# Reading a nanobody interface on a calcineurin-like phosphoesterase

The target was the calcineurin-like phosphoesterase domain-containing protein from an Actinomycetes bacterium, and the binder was a nanobody.

Target sequence: MIAIISDIHSNIQALKAVLKELEGVDEIWSLGDLVGYGPNPNEVIDILKGKLSISLAGNHDKGAIGKIDMSDFTKDAAQAIFFTQKELSSENKRYLEELPTTQTSKRFTLAHGAPGENEWEYILSYESALYNFDQFKTPWCFVGHTHLPVVFSKKAPHVLVPQEDEAIKLDSADKLIINPGSVGQPRDGIAKSSYALLDEKKNEFVLKRVDYDISATQEAMEKRGLPKNLIERLSMGL

Starting nanobody sequence: QVQLVETGGGLVQPGGSLRLSCTASGFEYYLPIMTWYRQAPGKQRELVAVININNGVTNYTDSVRGRFTISRDNTKNMVYLQMNSLKPEDTAVYYCNVPLDDSWGQGTQVTVSS

Co-folded model of the target and the binder:
């Protein structure tokens, strides 16, 4: 059993709620954006160190270590990254610096935004997915970045929106691009952390949602002076 | 590129109702979130309501919950905001938005005044 988590965004309350459900899993894979937006960047990195079999860098992780021009972020995202740069310990900055941007494991390709070289790319349409099916050689690919749970299938030109606790079969004759949604900042209107469980024995995955203490996260963000829009959207699932 | 046009604003008395409409075009169907924001003079934009157009899930900021209703007509590519029991504090320019595309309309003015 493998857990796939993504877009944690310094939300220690959401991460703790998810990790509580992961007792007994064999591996945890992170698709990146451990930090950015949220109030607790060190706490998220500290709790995850030594627990991740795979840990990718996302665009906010690179922003936090000065690898991306701040003009490439929205105003609110840039403010949160400036806060994160100031808060991160030297040890945790070094941890982020060493993360790869893509990795292959078993029959999966993993990337933050897309399996190509553009870490900023959102895969949000079937046309974008069709292009990206040619960018990896494994049968299946996990991506994050959009914060939206979704499956794109090459074999049948349609989008599947995974439902909570519904098993989705992995067929090696059908290339898939799969997004587990966001742990720390869901954007599908459901204000619950999102992650996936992969059952390799059954060749299937299941989307999971878990409640967390949103108010505690919002209080921590207010105390740290983070932008009001980033605070308010958490309870809206944005 | 998504194009958004808001209509339905106007002047209304306290306790009155208005229905705002947002017409979207150039829209990729897998942008499942549409929102309404508002901005009062001298204030920052604030979120009002959200809808997931695929599953129908909605949410609202506390100040409008129970008074405002967001809805969509998928056949017309329209999103609505029904605003009931309007208060002077609801006076603002109202914008529809597709967050991940960062697309905004020009806005529609709502004025609640006795």
């Amino acid at each position: 059993m493998i857990a796939i988590i993504s877009d944690i965004h310094s939300n220690i309350q959401a991460l703790k709620a998810v990790l509580k459900e992961l007792e007994g899993v064999d591996e945890i894979w992170s698709l990146g954006d451990l930090v950015g937006y949220g109030p607790n960047p060190n706490e998220v990195i500290d709790i995850l160190k030594g627990k991740l079999s795979i840990s990718l860098a996302g665009n906010h992780d690179k922003g936090a270590i000065g690898k991306i021009d701040m003009s490439d972020f929205t105003k609110d995202a840039a403010q949160a990254i400036f806060f994160t740069q100031k808060e991160l310990s030297s040890e945790n900055k070094r941890y982020l610096e060493e993360l790869p941007t893509t990795q292959t494991s078993k029959r999966f390709t993993l990337a933050h935004g897309a399996p190509g070289e553009n870490e900023w790319e959102y895969i949000l349409s079937y046309e974008s997915a069709l292009y990206n099916f040619d960018q990896f050689k494994t049968p299946w690919c996990f991506v994050g970045h959009t914060h939206l749970p979704v499956v794109f299938s090459k074999k049948a030109p349609h989008v599947l929106v995974p439902q909570e606790d519904e098993a989705i079969k992995l067929d090696s004759a059908d290339k898939l691009i799969i997004n587990p949604g966001s742990v720390g900042q869901p954007r599908d209107g459901i204000a619950k952390s999102s992650y996936a469980l992969l059952d390799e024995k059954k060749n299937e995955f299941v989307l999971k949602r878990v409640d967390y203490d949103i108010s505690a996260t919002q209080e921590a963000m207010e105390k740290r002076g983070l932008p009001k829009n980033l605070i308010e959207r958490l309870s809206m699932g944005l | 590129q998504v194009q958004l046009v808001e209509t339905g604003g106007g002047l209304v008395q306290p306790g009155g109702s208005l229905r705002l409409s947002c017409t979207a075009s150039g829209f990729e169907y897998y942008l499942p979130i549409m929102t309404w924001y508002r901005q009062a003079p001298g204030k920052q934009r604030e979120l009002v309501a959200v809808i997931n157009i695929n599953n129908g899930v909605t949410n609202y900021t506390d100040s409008v919950r129970g008074r405002f209703t967001i809805s969509r007509d998928n056949t017309k590519n329209m999103v609505y905001l029904q605003m009931n029991s309007l208060k002077p504090e609801d006076t603002a320019v109202y914008y529809c938005n597709v967050p991940l595309d960062d697309s905004w309309g020009q806005g529609t003015q709502v004025t609640v005044s006795s």

All structures and outcomes below were computed; none was measured in an experiment. Residues are numbered sequentially along each chain, not by an antibody scheme.

## CDR3 and CDR1 around the target's L124

The first mutant carried P99→V in CDR3. In the starting design, P99 had no steady contact with the target, while its neighbor L100 packed on the target's L148. The P99→V variant was predicted to bind the target better, and it became the current lead. V99 now lay against the target's R187. L100 exchanged L148 for T146, and the binder's Y30 exchanged V161 for F152. A likely reason is that valine's nonpolar side chain could rest along the carbon portion of the arginine.

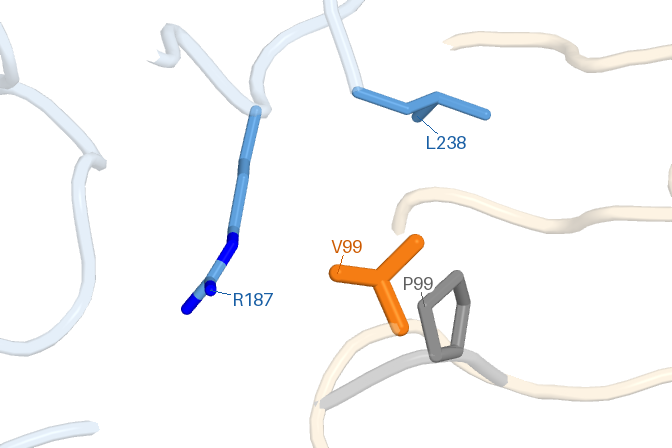
The P99→V edit, with the old side chain in gray, the new one in orange, and the target's R187 and L238 in blue. Only one of the repeated predictions is pictured each time, with dashes for its possible hydrogen bonds; the discussion ignores those that don't recur across predictions.

The next mutant paired Y30→L in CDR1 with L100→T in CDR3. In the current lead, Y30 packed on the target's L124, L148, V150, F152 and V159, and its backbone hydrogen-bonded to the backbone of L124. L100 packed on Y122, L124, T146 and R187. Applied together, the edits were predicted to yield a far looser binder, so the lead stayed. The model found no reliable placement for the variant, leaving no new contacts to interpret. The pair removed an aromatic ring and put a smaller, more polar side chain at 100, but the result could not be assigned to either edit.

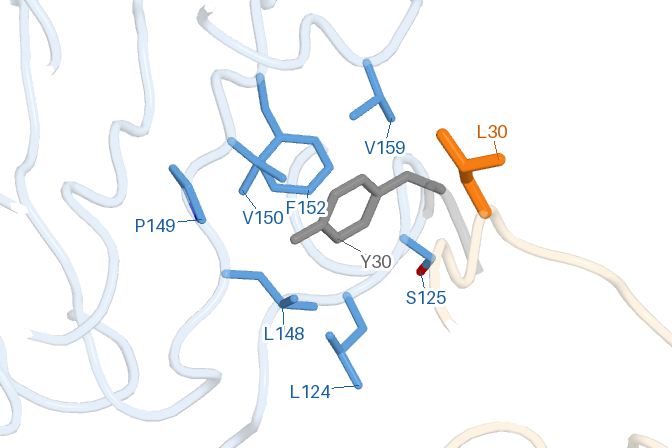
The Y30→L edit, with the target's L124, S125, L148, P149, V150, F152 and V159.

L100→G tested position 100 alone. The leucine it replaced touched the target's Y122, L124, T146 and R187. Benchmarked against the current lead, this variant was predicted to rank far lower, and it was set aside. Again the model gave no dependable pose. Glycine has no side chain to cover those four residues, which probably accounts for much of the loss.

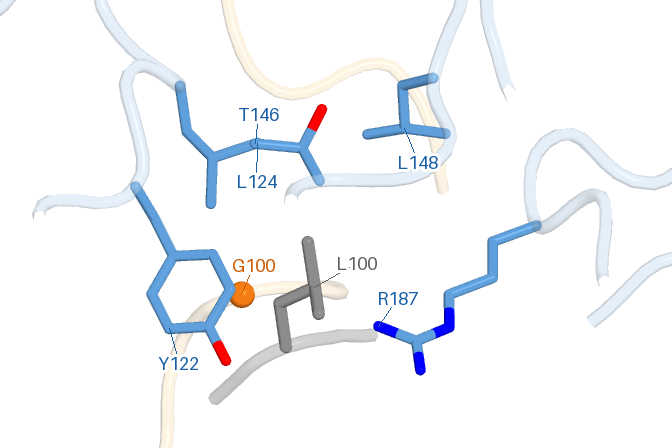
The L100→G edit, with the target's Y122, L124, T146, L148 and R187.

Another mutant combined L31→F in CDR1 with L100→E in CDR3. L31 had packed on the target's L148, and L100 had its usual four partners. Taken together, the edits appeared to disfavor binding in the prediction, and the lead was unchanged. F31 made no steady contact. E100 formed a salt bridge with R187 but lost Y122, L124 and T146. The whole pose shifted: Y30 lost V150 and F152, while the binder's D102 gained T74 and a hydrogen bond to the backbone of K75. The new charge pairing probably did not repay the lost nonpolar contact, though the two edits could not be separated.

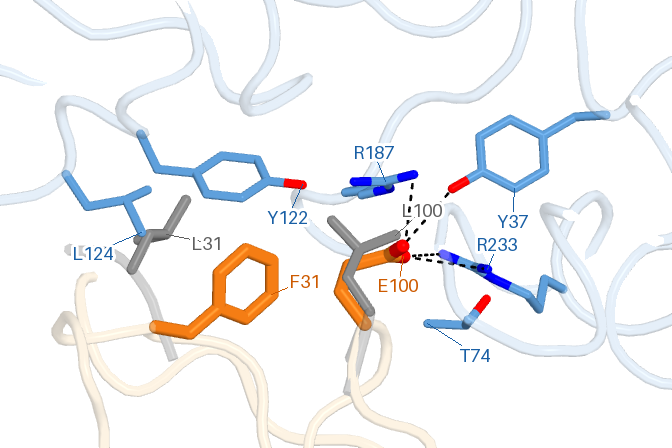
The L100→E and L31→F edits, the old binder laid onto the new pose, with the target's Y37, T74, Y122, L124, R187 and R233.

## Residue 29, residue 28 and the tip of CDR3

Y29→T changed a CDR1 tyrosine that packed on the target's L124. The variant was predicted to bind about as well as the current lead, which was kept. T29 touched nothing steadily. The tyrosine's contact with L124 therefore seemed to contribute little, perhaps because L100 and Y30 already covered that leucine.

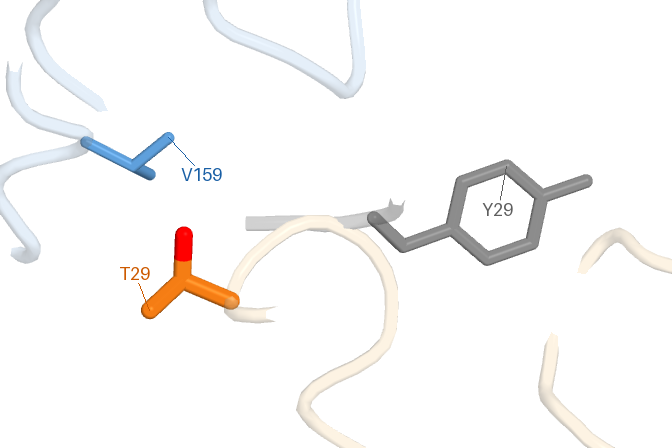
The Y29→T edit, the old binder laid onto the new pose, with the target's V159.

L100→M exchanged one nonpolar side chain for another at the site facing the target's Y122, L124, T146 and R187. Applied to this binder, it was predicted to yield a looser binder, and the lead stood. M100 kept all four partners. Nearby, Y30 gave up L124 and picked up V161. These contacts do not clearly explain the drop; they show only that matching leucine's list of neighbors was not enough.

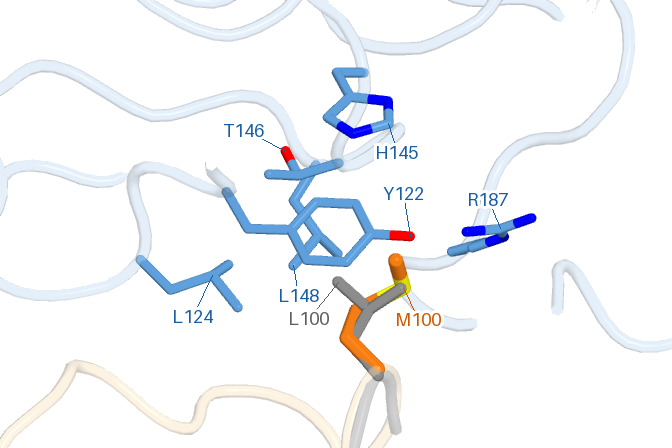
The L100→M edit, with the target's Y122, L124, H145, T146, L148 and R187.

A further mutant joined E28→L in CDR1 to L100→I in CDR3. E28 sat close to the target's E127, two like charges, while L100 held its four contacts. Benchmarked against the current lead, the pair was predicted to rank far lower and was not carried forward. The model could not place this variant with confidence. Removing E28 should have eased a repulsion, yet no benefit showed. Isoleucine matches leucine in size but branches differently, so shape at 100 may have mattered; the pairing leaves that open.

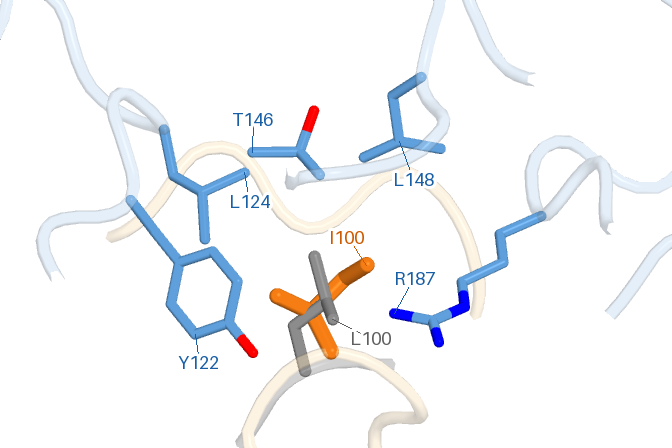
The L100→I edit, with the target's Y122, L124, T146, L148 and R187.

## CDR1 at residue 32, and CDR3 again

P32→Y altered a CDR1 residue that had touched L148 in the starting design but had no steady target contact in the current lead. Taken on its own, the edit appeared to favor binding in the prediction, and the variant became the new lead. Y32 itself made no steady contact either. The one recorded gain was elsewhere, where the binder's T35 packed on the target's L238. That is a thin explanation, and the cause remains uncertain.

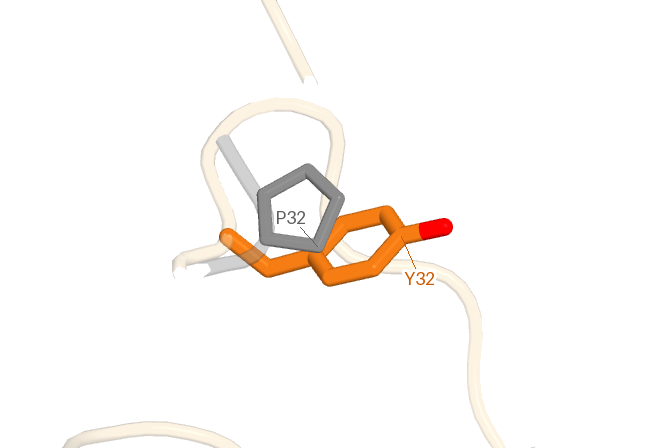
The P32→Y edit, where no target residue is close enough to be drawn.

L100→Y put an aromatic ring where leucine packed on the target's Y122, L124, T146 and R187. The variant was predicted to bind about equally, so the lead did not change. Y100 kept all four contacts and added a hydrogen bond to the backbone of T146. V57 gained I190, and N59 gained a hydrogen bond to the backbone of G189, but V99 lost R187. The ring probably covered the same nonpolar surface, with gains and losses roughly balancing.

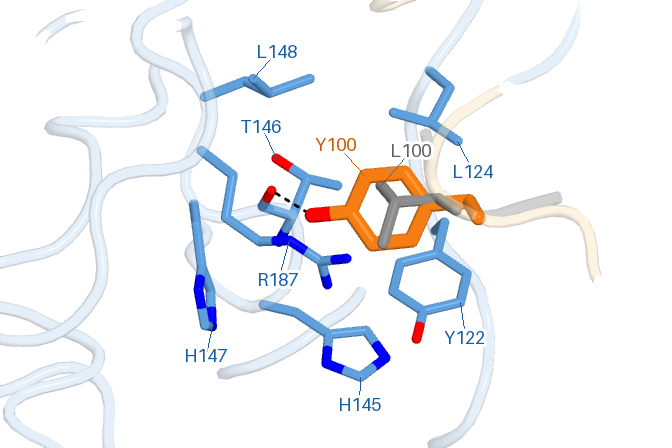
The L100→Y edit, with the target's Y122, L124, H145, T146, H147, L148 and R187.

Another mutant changed V50→T in CDR2 and L100→W in CDR3. V50 had packed on the target's L238, and L100 on its familiar four residues. Together, the edits were predicted to yield a far looser binder, and the lead was retained. No trustworthy pose emerged. Tryptophan is much bulkier than leucine and threonine more polar than valine; either change could have hurt, and nothing here tells them apart.

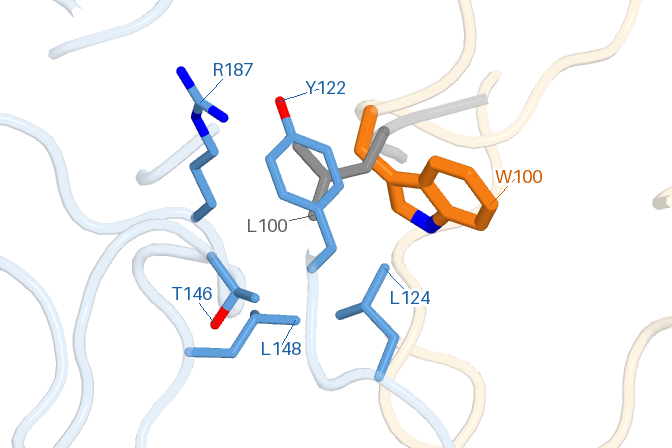
The L100→W edit, with the target's Y122, L124, T146, L148 and R187.

L100→V shortened the side chain that reached the target's Y122, L124, T146 and R187. Benchmarked against the current lead, it was predicted to rank far lower, and the lead remained. V100 still packed on Y122 and L124 and gained L148, but lost T146 and R187; Y29 also lost L124. Valine is nonpolar like leucine but smaller, so it probably filled the site less completely.

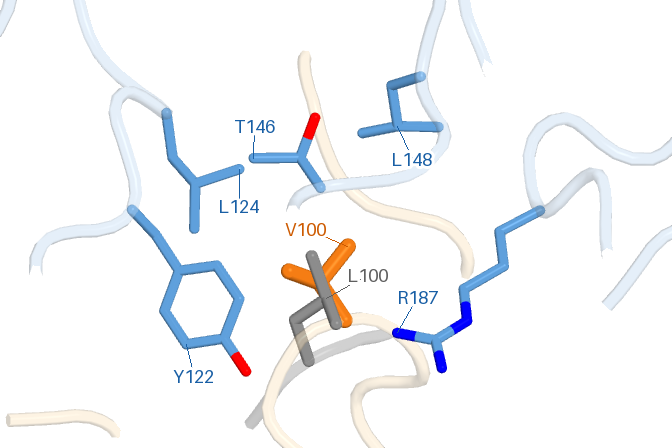
The L100→V edit, with the target's Y122, L124, T146, L148 and R187.

## CDR2 and the neighboring face of CDR1

N55→E added a negative charge in CDR2 at a residue with no steady target contact. Taken on its own, the edit appeared to favor binding in the prediction, and the variant became the current lead. E55 touched nothing steadily. The visible change was in CDR1, where Y32 now packed on the target's L148 and V161 and hydrogen-bonded to the backbone of P149. The better placement of Y32 may explain the gain, but how E55 would have caused it is not evident.

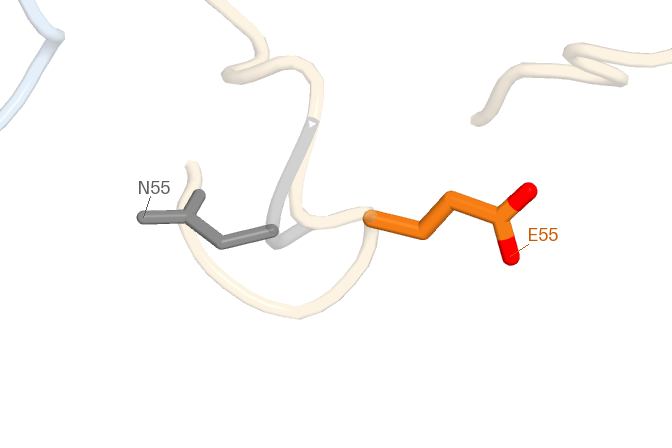
The N55→E edit, the old binder laid onto the new pose, where no target residue is close enough to be drawn.

The next mutant made two CDR1 edits, Y30→F and I33→V. Y30 packed on the target's L124, F152 and V159, and I33 on L148 and D188. The double variant was predicted to bind better, and both edits were carried forward in the new lead. F30 packed on V159 and V161; V33 kept only D188. Fewer contacts do not explain a gain. Phenylalanine keeps the ring without the polar hydroxyl, which may suit a valine-rich surface, but the credit cannot be divided.

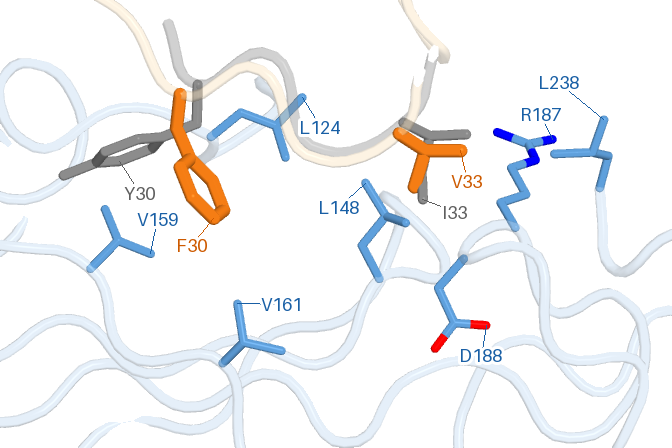
The Y30→F and I33→V edits, with the target's L124, L148, V159, V161, R187, D188 and L238.

N54→V replaced a polar CDR2 residue that made only marginal contact with the target's Q163. Applied to this binder, it was predicted to yield a looser one, so the lead held. V54 packed on V161, a sensible nonpolar pairing that nonetheless brought no predicted benefit. Perhaps a polar side chain was better suited to the surroundings of Q163.

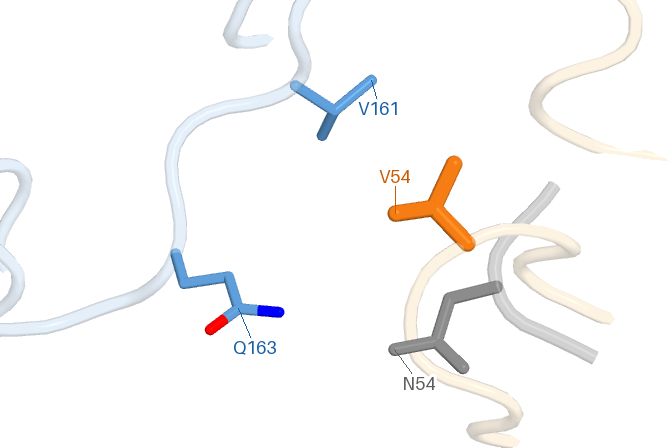
The N54→V edit, with the target's V161 and Q163.

A related mutant combined N54→V with L100→Y. The starting contacts were the same: N54 grazing Q163, and L100 on Y122, L124, T146 and R187. Benchmarked against the current lead, the pair was predicted to rank lower and was dropped. V54 again met V161. Y100 kept leucine's partners, added L148, and hydrogen-bonded to R187 and to the backbone of T146. E55 gained I190, while N59 exchanged its hydrogen bond to the backbone of S235 for one to that of G189. The extra contacts evidently did not offset the cost, which N54→V alone had also shown.

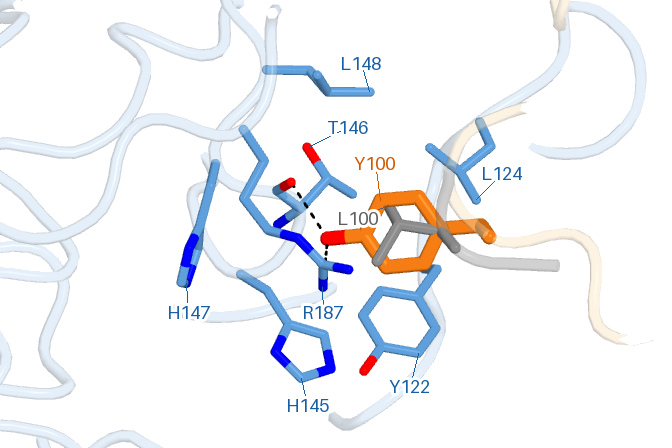
The L100→Y edit, with the target's Y122, L124, H145, T146, H147, L148 and R187.

Y29→L returned to a CDR1 tyrosine that had no steady target contact in this lead. Taken on its own, the edit appeared to disfavor binding strongly in the prediction, and the lead was kept. L29 made no steady contact. I53 gained V161, but F30 lost V161, and Y32 lost both L148 and its hydrogen bond to the backbone of P149. The harm probably came through these neighbors. Y29→T had been neutral in an earlier lead, so losing the tyrosine was not necessarily the problem.

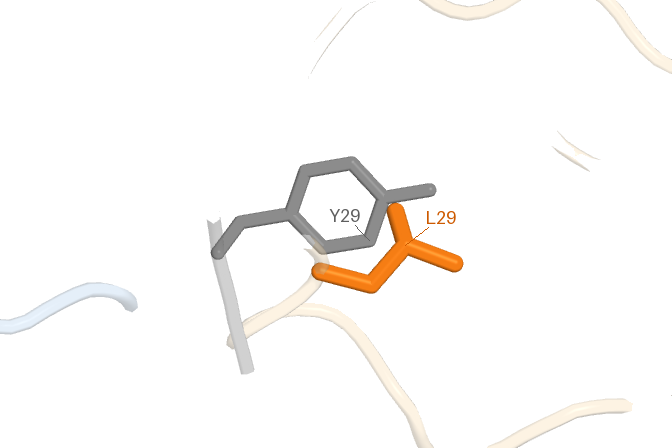
The Y29→L edit, where no target residue is close enough to be drawn.

## The resulting interface

The best design overall was the one carrying P99→V, P32→Y, N55→E, Y30→F and I33→V, predicted to bind far better than the starting nanobody.

Final nanobody sequence: QVQLVETGGGLVQPGGSLRLSCTASGFEYFLYVMTWYRQAPGKQRELVAVININEGVTNYTDSVRGRFTISRDNTKNMVYLQMNSLKPEDTAVYYCNVVLDDSWGQGTQVTVSS

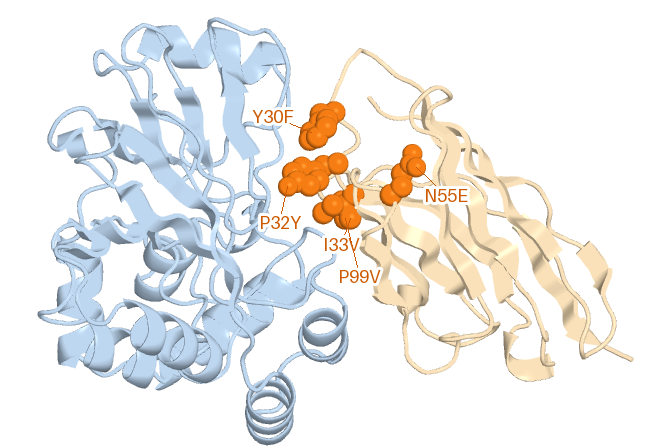
The whole final complex, with the target in pale blue, the binder in pale orange, and the side chains that differ from the start as orange spheres.

## What this target wants from a binder

The predictions favored a snug nonpolar side chain at binder position 100, facing the target's Y122, L124, T146 and R187. Leucine served best; tyrosine matched it in an earlier lead. Methionine was worse, and valine and glycine far worse. Glutamate, threonine, isoleucine and tryptophan also did poorly, but only alongside other edits. Valine was preferred to proline at 99.

In CDR1, the predictions favored tyrosine at 32, which in the final model reached L148, P149 and V161. Phenylalanine at 30 and valine at 33 were favored as a pair. Leucine at 29 was best avoided, although threonine had been tolerated there.

In CDR2, they favored glutamate at 55, for reasons the contacts leave unclear, and asparagine rather than valine at 54. The remaining anchors were never tested alone: T35, L47 and V50 against the target's L238, V57 against I190, and N52 and N59 hydrogen-bonding to the backbones of D188 and S235. Keeping them is the cautious choice: nonpolar contact near L238, and polar side chains where the target's backbone can be reached.